# Substitutions at the interface of a minibinder and a cytochrome c domain-containing protein

The target was a cytochrome c domain-containing protein with the sequence: MSGFATLCGRLAGAGVLAGLLLSSGPAGADAVALGRQVFLEQAEPRCGACHTLADAGTTGQVGPVLDELKPDAGRVKAAVQNGIGVMPAFEDLTPEQVEAVSAYVAAVAGKAR

The starting minibinder had the sequence: DFFNMEPSEDFHERIERLFELAVRFAREQGFPKWAFRMLERFKNNIKSEPSKEERKRLMRNFLIMFAEMIEENRARQQQ

Predicted structure:
Amino acid sequence: MSGFATLCGRLAGAGVLAGLLLSSGPAGADAVALGRQVFLEQAEPRCGACHTLADAGTTGQVGPVLDELKPDAGRVKAAVQNGIGVMPAFEDLTPEQVEAVSAYVAAVAGKAR
Amino acid sequence: DFFNMEPSEDFHERIERLFELAVRFAREQGFPKWAFRMLERFKNNIKSEPSKEERKRLMRNFLIMFAEMIEENRARQQQ
């Protein structure tokens, strides 16, 4: 009657849970990945509704084509925070989201894929 | 044709009335705050634009964007 007790002891000693928890550690999205998510999904209105940006797969024609404009991060941030022309200020984005989308657009605009 | 009107006081009044109707529709449909800011920006840009060709482009872009506002609002309400 000792066979099942031996099996339970070996499985409990594997320590697998500790290894899995450590491997799931700080996989925080980098600023570029967060910026892409802000561009595609979190901003209201969605940036791709008005802007073409090849990296994001968007084809909006109401605003400037970002791949042609090639704005730096400061220019993107100013437009997002203050609005420009028909583009409204994005008052509901956090400072972190604003920095992330600004860095993303600056990094990818006009880059070959 | 409304899109071909020259800028004048009558033109400015017609643009104001058009956007008053758009704002009332947006309010009745429960549009988000960004939509009202965008409506105001379109109105002011169309009223102040001296080029007939650019006014036509701005009006076309407004119609496209207003259709997008309607679709986004419909999708939001279905969540």

All structures and effects on binding described here were computed rather than measured.

## Helices 2 and 3 against the target surface

The first variant, M38R/E72A, replaced binder M38, which lay against target P88, and binder E72, which formed a salt bridge with target R46. In comparison to the starting design, it showed a loss of predicted affinity. It could not be placed reliably on the target, so its contacts were unknown. A charge beside the proline ring and the removal of an ion pair were both plausible costs. The starting design remained the template, meaning the best design so far and the basis for the next variant.

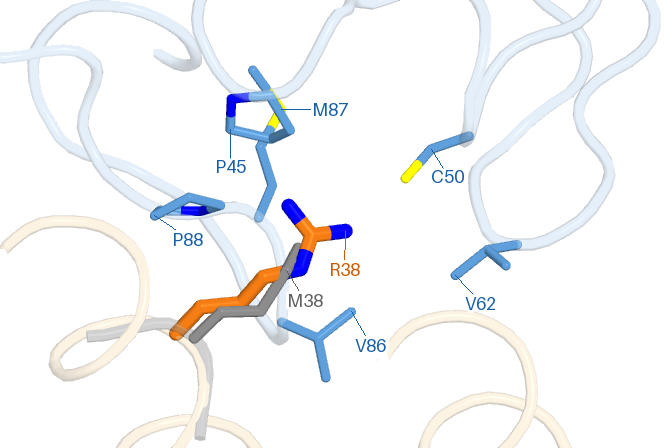
M38R, superposed on the earlier pose near target V86, M87 and P88, with the old side chain in gray, the new one in orange and target residues in blue. These views use one predicted model apiece and draw its polar contacts as dashes; the discussion ignores those that don't recur across predictions.

F42Y/I64R changed F42 on binder helix 2, which rested on target V86, and I64 on helix 3, which only grazed target V62. The modelled interaction with the target benefited, and this variant became the template. Y42 kept the contact with V86, while R64 settled against target Q61 and V62. The longer reach of arginine may have helped, although its effect could not be separated from that of the tyrosine.

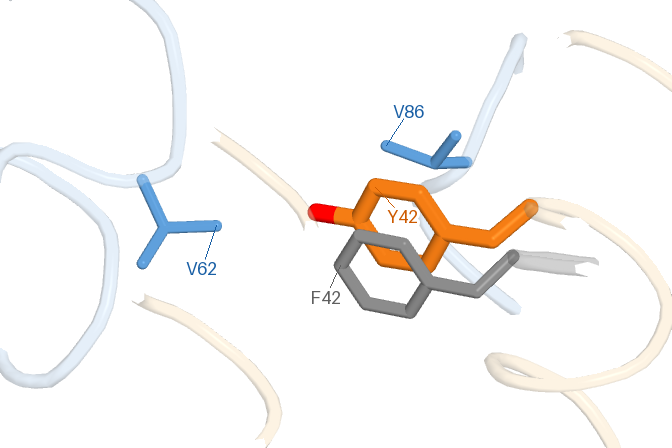
F42Y beside target V62 and V86.

## Helix 2 and the target loop around V86 and P88

M38L/R41Y altered the methionine on target P88 together with binder R41, which hydrogen-bonded to the backbone of target N82 and G85 and lay along V86, M87 and P88. Introducing the pair sharply lowered predicted affinity. No dependable bound structure emerged. A rigid aromatic ring may have fitted poorly where the flexible arginine had followed the loop, and the branched leucine may have added to the cost.

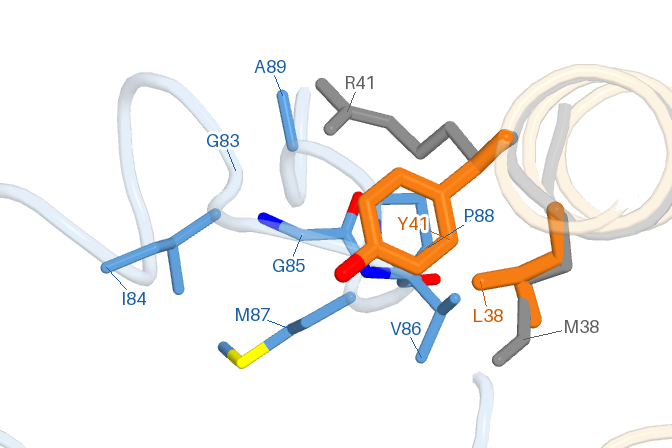
R41Y and M38L, superposed on the earlier pose along target G83 to A89.

In R37S/Y42L, the binder residues replaced were R37, which in this template only skimmed target P88, A89 and E91, and Y42, which sat on target V86. The variant was predicted to underperform the template. S37 brushed P88 and L42 still met V86, but their neighbours' contacts changed: binder R41 exchanged packing against target P88 for G85, and binder N45 lost its hold on V86. The smaller side chains may have altered how the helix sat on the loop.

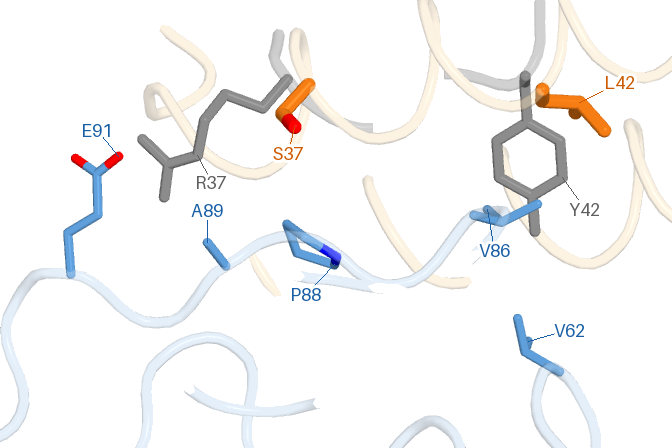
Y42L and R37S with target V62, V86, P88, A89 and E91.

R37K/M38L/N45D combined changes at the loosely engaged binder R37, at M38 on target P88 and at N45 on target V86. Together they weakened predicted binding. Yet K37 formed a salt bridge with target E91, L38 contacted V86 and P88, and D45 stayed on V86, so the contacts offered no clear explanation. One possibility was the cost of stripping water from a carboxylate held against valine.

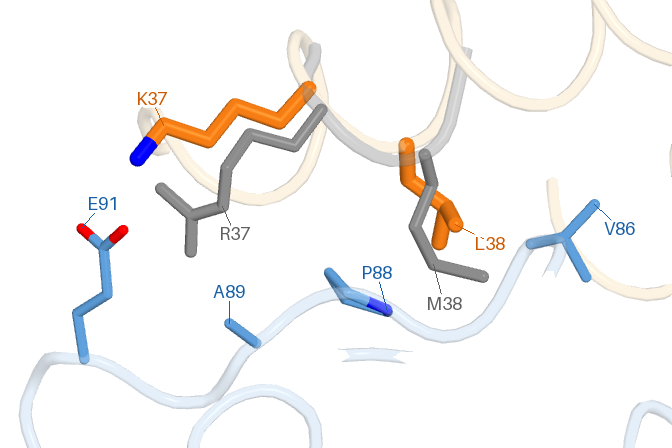
M38L and R37K near target V86, P88, A89 and E91.

R37M/Y42H removed the binder's arginine near target P88, A89 and E91 and its tyrosine on target V86. Once both substitutions were in the sequence, computed affinity was far lower. The binding arrangement was too uncertain for contacts to be assigned. Methionine offered no charge to complement E91, and the smaller, more polar histidine may have covered V86 less well, but neither change was tested alone.

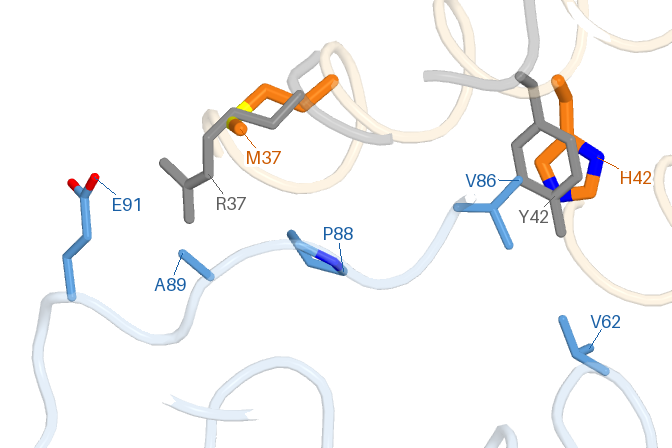
Y42H and R37M among target V62, V86, P88, A89 and E91.

The single substitution N45S shortened a binder side chain that lay against target V86. Compared with the template, the binder carrying it showed essentially no change in predicted affinity, and it was not carried forward. S45 made only glancing contact with V86, which suggested that the asparagine's packing contributed little.

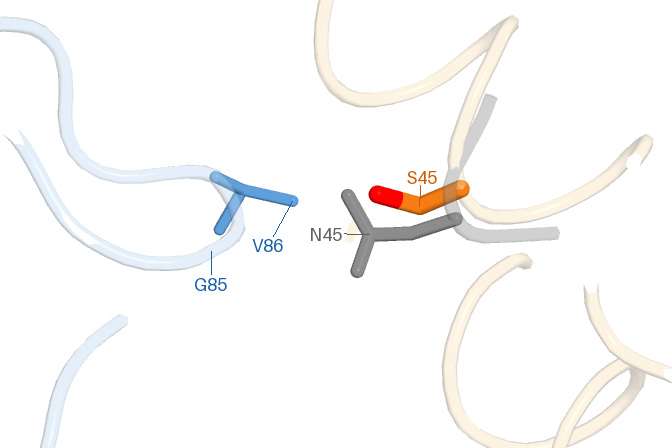
N45S next to target G85 and V86.

## The flanks of the site at target V62 and E91

N45R/R64I lengthened the same binder side chain on target V86 and restored isoleucine in place of R64, which contacted target Q61 and V62. The predicted interaction suffered. R45 scarcely reached V86, and I64 retained V62 but not Q61. Since serine had loosened the V86 contact without penalty, the likelier causes were the bulk or charge of R45, or the loss of the long polar side chain at position 64.

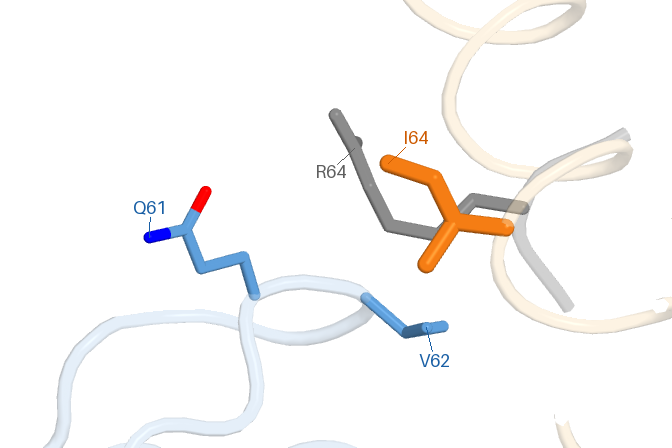
R64I opposite target Q61 and V62.

N61V/R76Y affected helix 3, where binder N61 lay against target V62 and hydrogen-bonded to its backbone, and binder R76 lightly touched target E44. Introducing these substitutions greatly lowered the expected affinity. The complex could not be modelled with confidence. A valine side chain cannot form hydrogen bonds, which made the loss of the backbone bond a reasonable explanation, although Y76 may also have contributed.

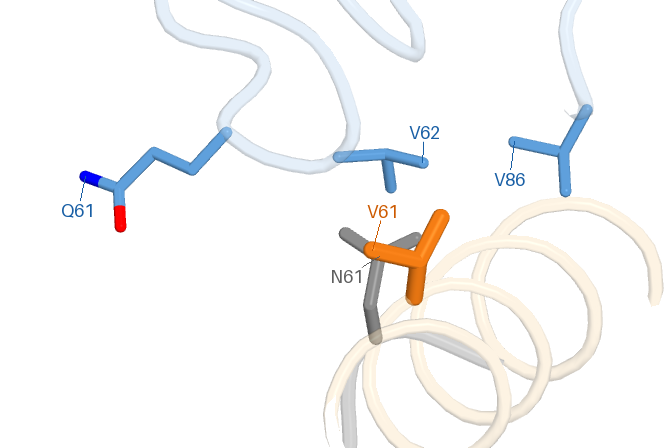
Binder substitution N61V with target Q61, V62 and V86.

R37K alone exchanged the binder arginine at the fringe of target P88, A89 and E91 for another cation. It strengthened predicted binding and entered the template. K37 formed a salt bridge with E91, suggesting that lysine presented its charge to the carboxylate better than arginine did in this background. The result also implied that the earlier loss with R37K/M38L/N45D came from M38L, N45D or both.

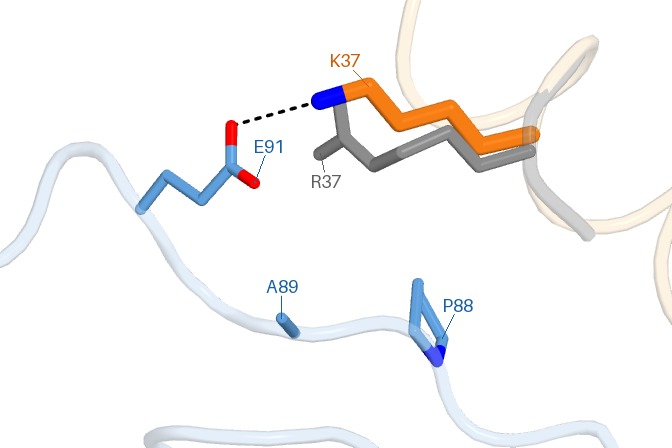
R37K beside target P88, A89 and E91.

## Helix 3 against target A49 and V62

L21R/E68I replaced L21 on binder helix 1, which had no consistent target contact, and E68 on helix 3, which rested on target A49. The variant outperformed the template in the predictions and succeeded it. R21 remained outside the interface, while I68 spanned target A49 and V62, and binder R64 lost its packing against target Q61. A hydrocarbon side chain probably suited this nonpolar patch better than a carboxylate, though an indirect effect of R21 could not be excluded.

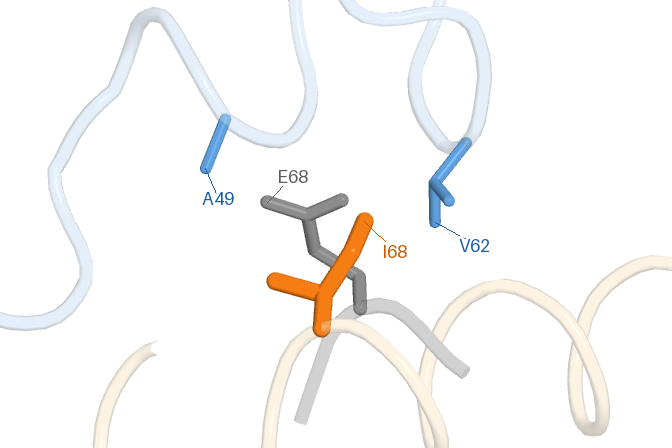
E68I with target A49 and V62.

N61D converted the binder amide that hydrogen-bonded to the backbone of target V62 into a carboxylate of nearly the same shape. This substitution severely weakened modelled binding. D61 lost the bond and made only marginal contact with V62. Asparagine can donate a hydrogen bond to a backbone carbonyl, whereas charged aspartate cannot and is costly to bury. This isolated change therefore pointed to a need for a neutral donor at position 61.

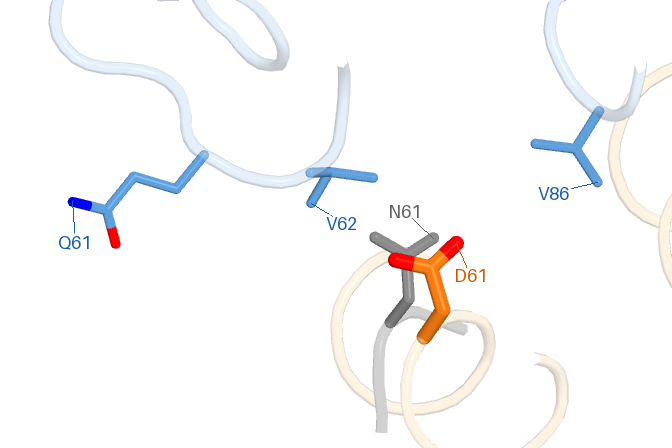
Binder substitution N61D near target Q61, V62 and V86.

N61L/I68L placed leucine at both the binder asparagine bonded to target V62 and the isoleucine spanning target A49 and V62. With these in the sequence, predicted affinity was much lower. L61 merely brushed V62, and L68 kept only A49. On helix 2, binder R41 also lost its hydrogen bond to target N82 and its contact with G83. As with the other replacements of N61, the missing backbone bond was the likely cause, perhaps compounded by the altered branching at position 68.

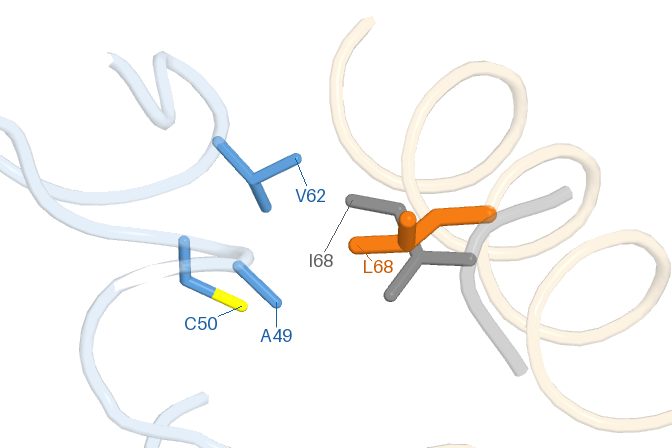
I68L facing target A49, C50 and V62.

## Polar contacts and the binder's outer surface

F11Y/K37Q/R64Q changed binder F11, which had no lasting target contact, K37, which paired with target E91, and R64, by now only loosely touching target Q61 and V62. Relative to the template, this binder showed a gain in predicted affinity, and all three substitutions were kept. Q37 gave up the salt bridge but lay against target P88 and A89 and hydrogen-bonded to the A89 backbone. Q64 grazed V62, and Y11 stayed uninvolved. A close backbone bond may have been worth more than an exposed ion pair, but K37Q was not examined separately.

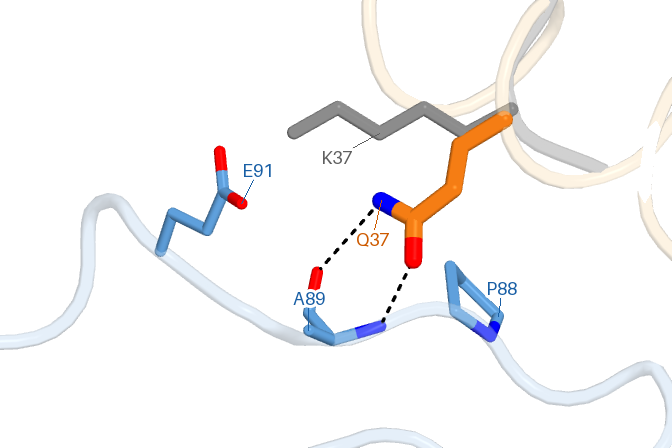
K37Q alongside target P88, A89 and E91.

F2P/N4D altered the binder's N-terminal loop, where neither residue made persistent contact with the target. The computed interaction was essentially unaffected, and the template was retained. P2 and D4 likewise found no partner on the target, consistent with a loop that played little part in the interface.

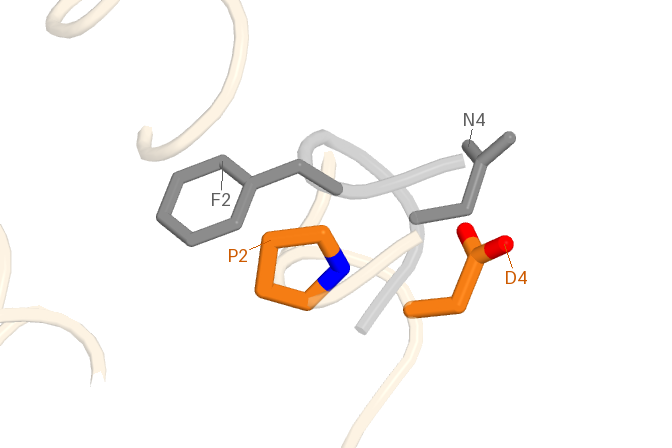
F2P and N4D, with the earlier binder superposed on the new pose and no target residue near enough to be drawn.

R41N/E72D shortened two binder side chains. R41 bonded to the backbone of target N82 and G85 and lay across G83, V86, M87 and P88, while E72 paired with target R46. In predicted affinity the variant roughly matched the template, which stayed in place. N41 contacted only V86, and D72 had no stable partner. The contacts did not explain why so much could be lost at so little cost, but the arginine was evidently dispensable in this combination.

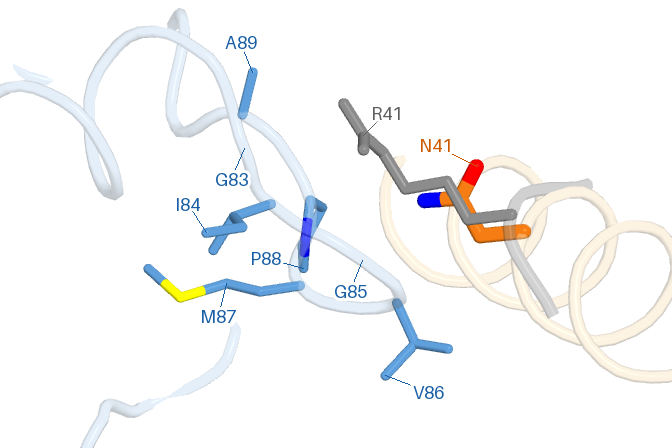
R41N along the target loop from G83 to A89.

R14E/E72D again shortened the binder glutamate paired with target R46, this time with a charge reversal at binder R14, a helix 1 residue outside the interface. The pair strengthened predicted binding and was carried into the template. Neither E14 nor D72 held a steady target contact, although binder N45 gained one with target G85. A small adjustment in seating or a change in charge distribution may have been responsible, but the contacts left the cause open.

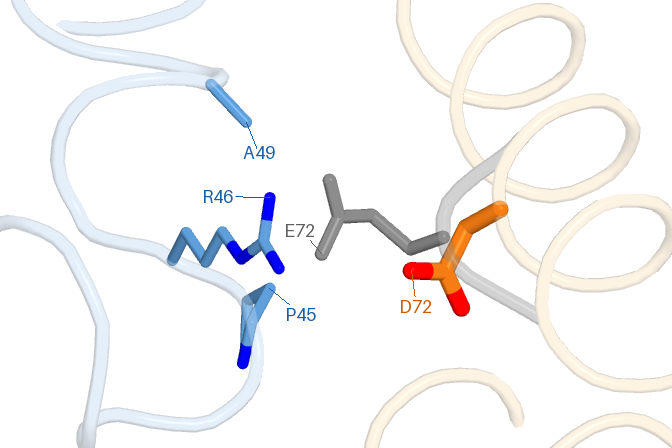
E72D near target P45, R46 and A49.

R41E/Y42L/Q64E replaced binder R41, still bonded to the backbone of target N82 and G85, along with Y42 on target V86 and Q64, now resting on target V62. Once these substitutions were present, expected affinity was far lower, and the template was kept. No credible bound arrangement was obtained. Unlike arginine or asparagine, glutamate at position 41 could not donate hydrogen bonds and may have been repelled by the loop's carbonyls. Losing the aromatic ring and placing another carboxylate beside V62 may also have mattered.

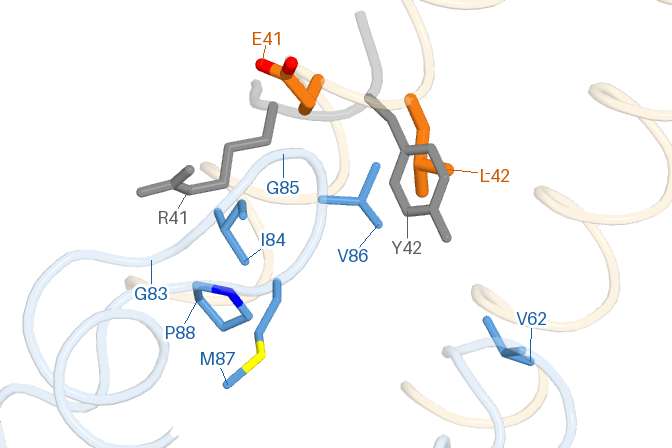
R41E and Y42L with target V62 and G83 to P88.

## The interface as a whole

The best design overall was the template produced by R14E/E72D. Relative to the start it carried F11Y/R14E/L21R/R37Q/F42Y/I64Q/E68I/E72D, and it was predicted to bind far better, with a confidently modelled interface.

Its sequence was: DFFNMEPSEDYHEEIERLFERAVRFAREQGFPKWAFQMLERYKNNIKSEPSKEERKRLMRNFLQMFAIMIEDNRARQQQ

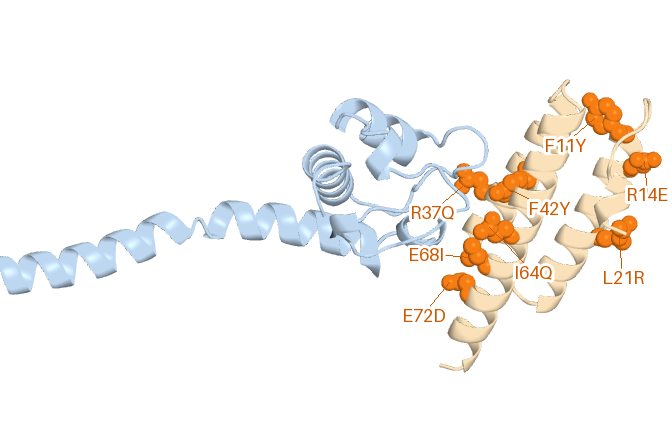
The whole final complex, with the target in pale blue, the binder in pale orange and side chains that differ from the start as orange spheres.

On helix 3, the predictions most clearly favored asparagine at binder position 61, hydrogen-bonded to the backbone of target V62. Every variant that replaced it, whether with valine, leucine or aspartate, fared much worse. Nearby, binder Q64 lay on V62 and M65 covered target C50 and V62. Isoleucine at position 68 accompanied a predicted gain, although it was not among the final design's main contacts. The salt bridge from position 72 to target R46 was not required.

On helix 2, the predictions favored side chains that complemented the backbone and nonpolar surface of the target loop. At binder position 37, this meant lysine paired with target E91 or glutamine bonded to the A89 backbone, with binder K33 engaging E91 in the final design. Methionine at 38 on target P88 and tyrosine at 42 on target V86 were preferred, although their alternatives were tested only in combination. Position 41 accepted arginine or asparagine, and position 45 a small neutral residue such as asparagine or serine. Binder W34 lay against target E44 and P45 but, like K33 and M65, was never varied.

The predictions argued above all against replacing binder N61. With less certainty, because the substitutions came in groups, they also disfavored acidic residues at positions 41, 45 and 64, arginine at 38 or 45, leucine at 38 or 42, histidine at 42, tyrosine at 41, and serine or methionine at 37.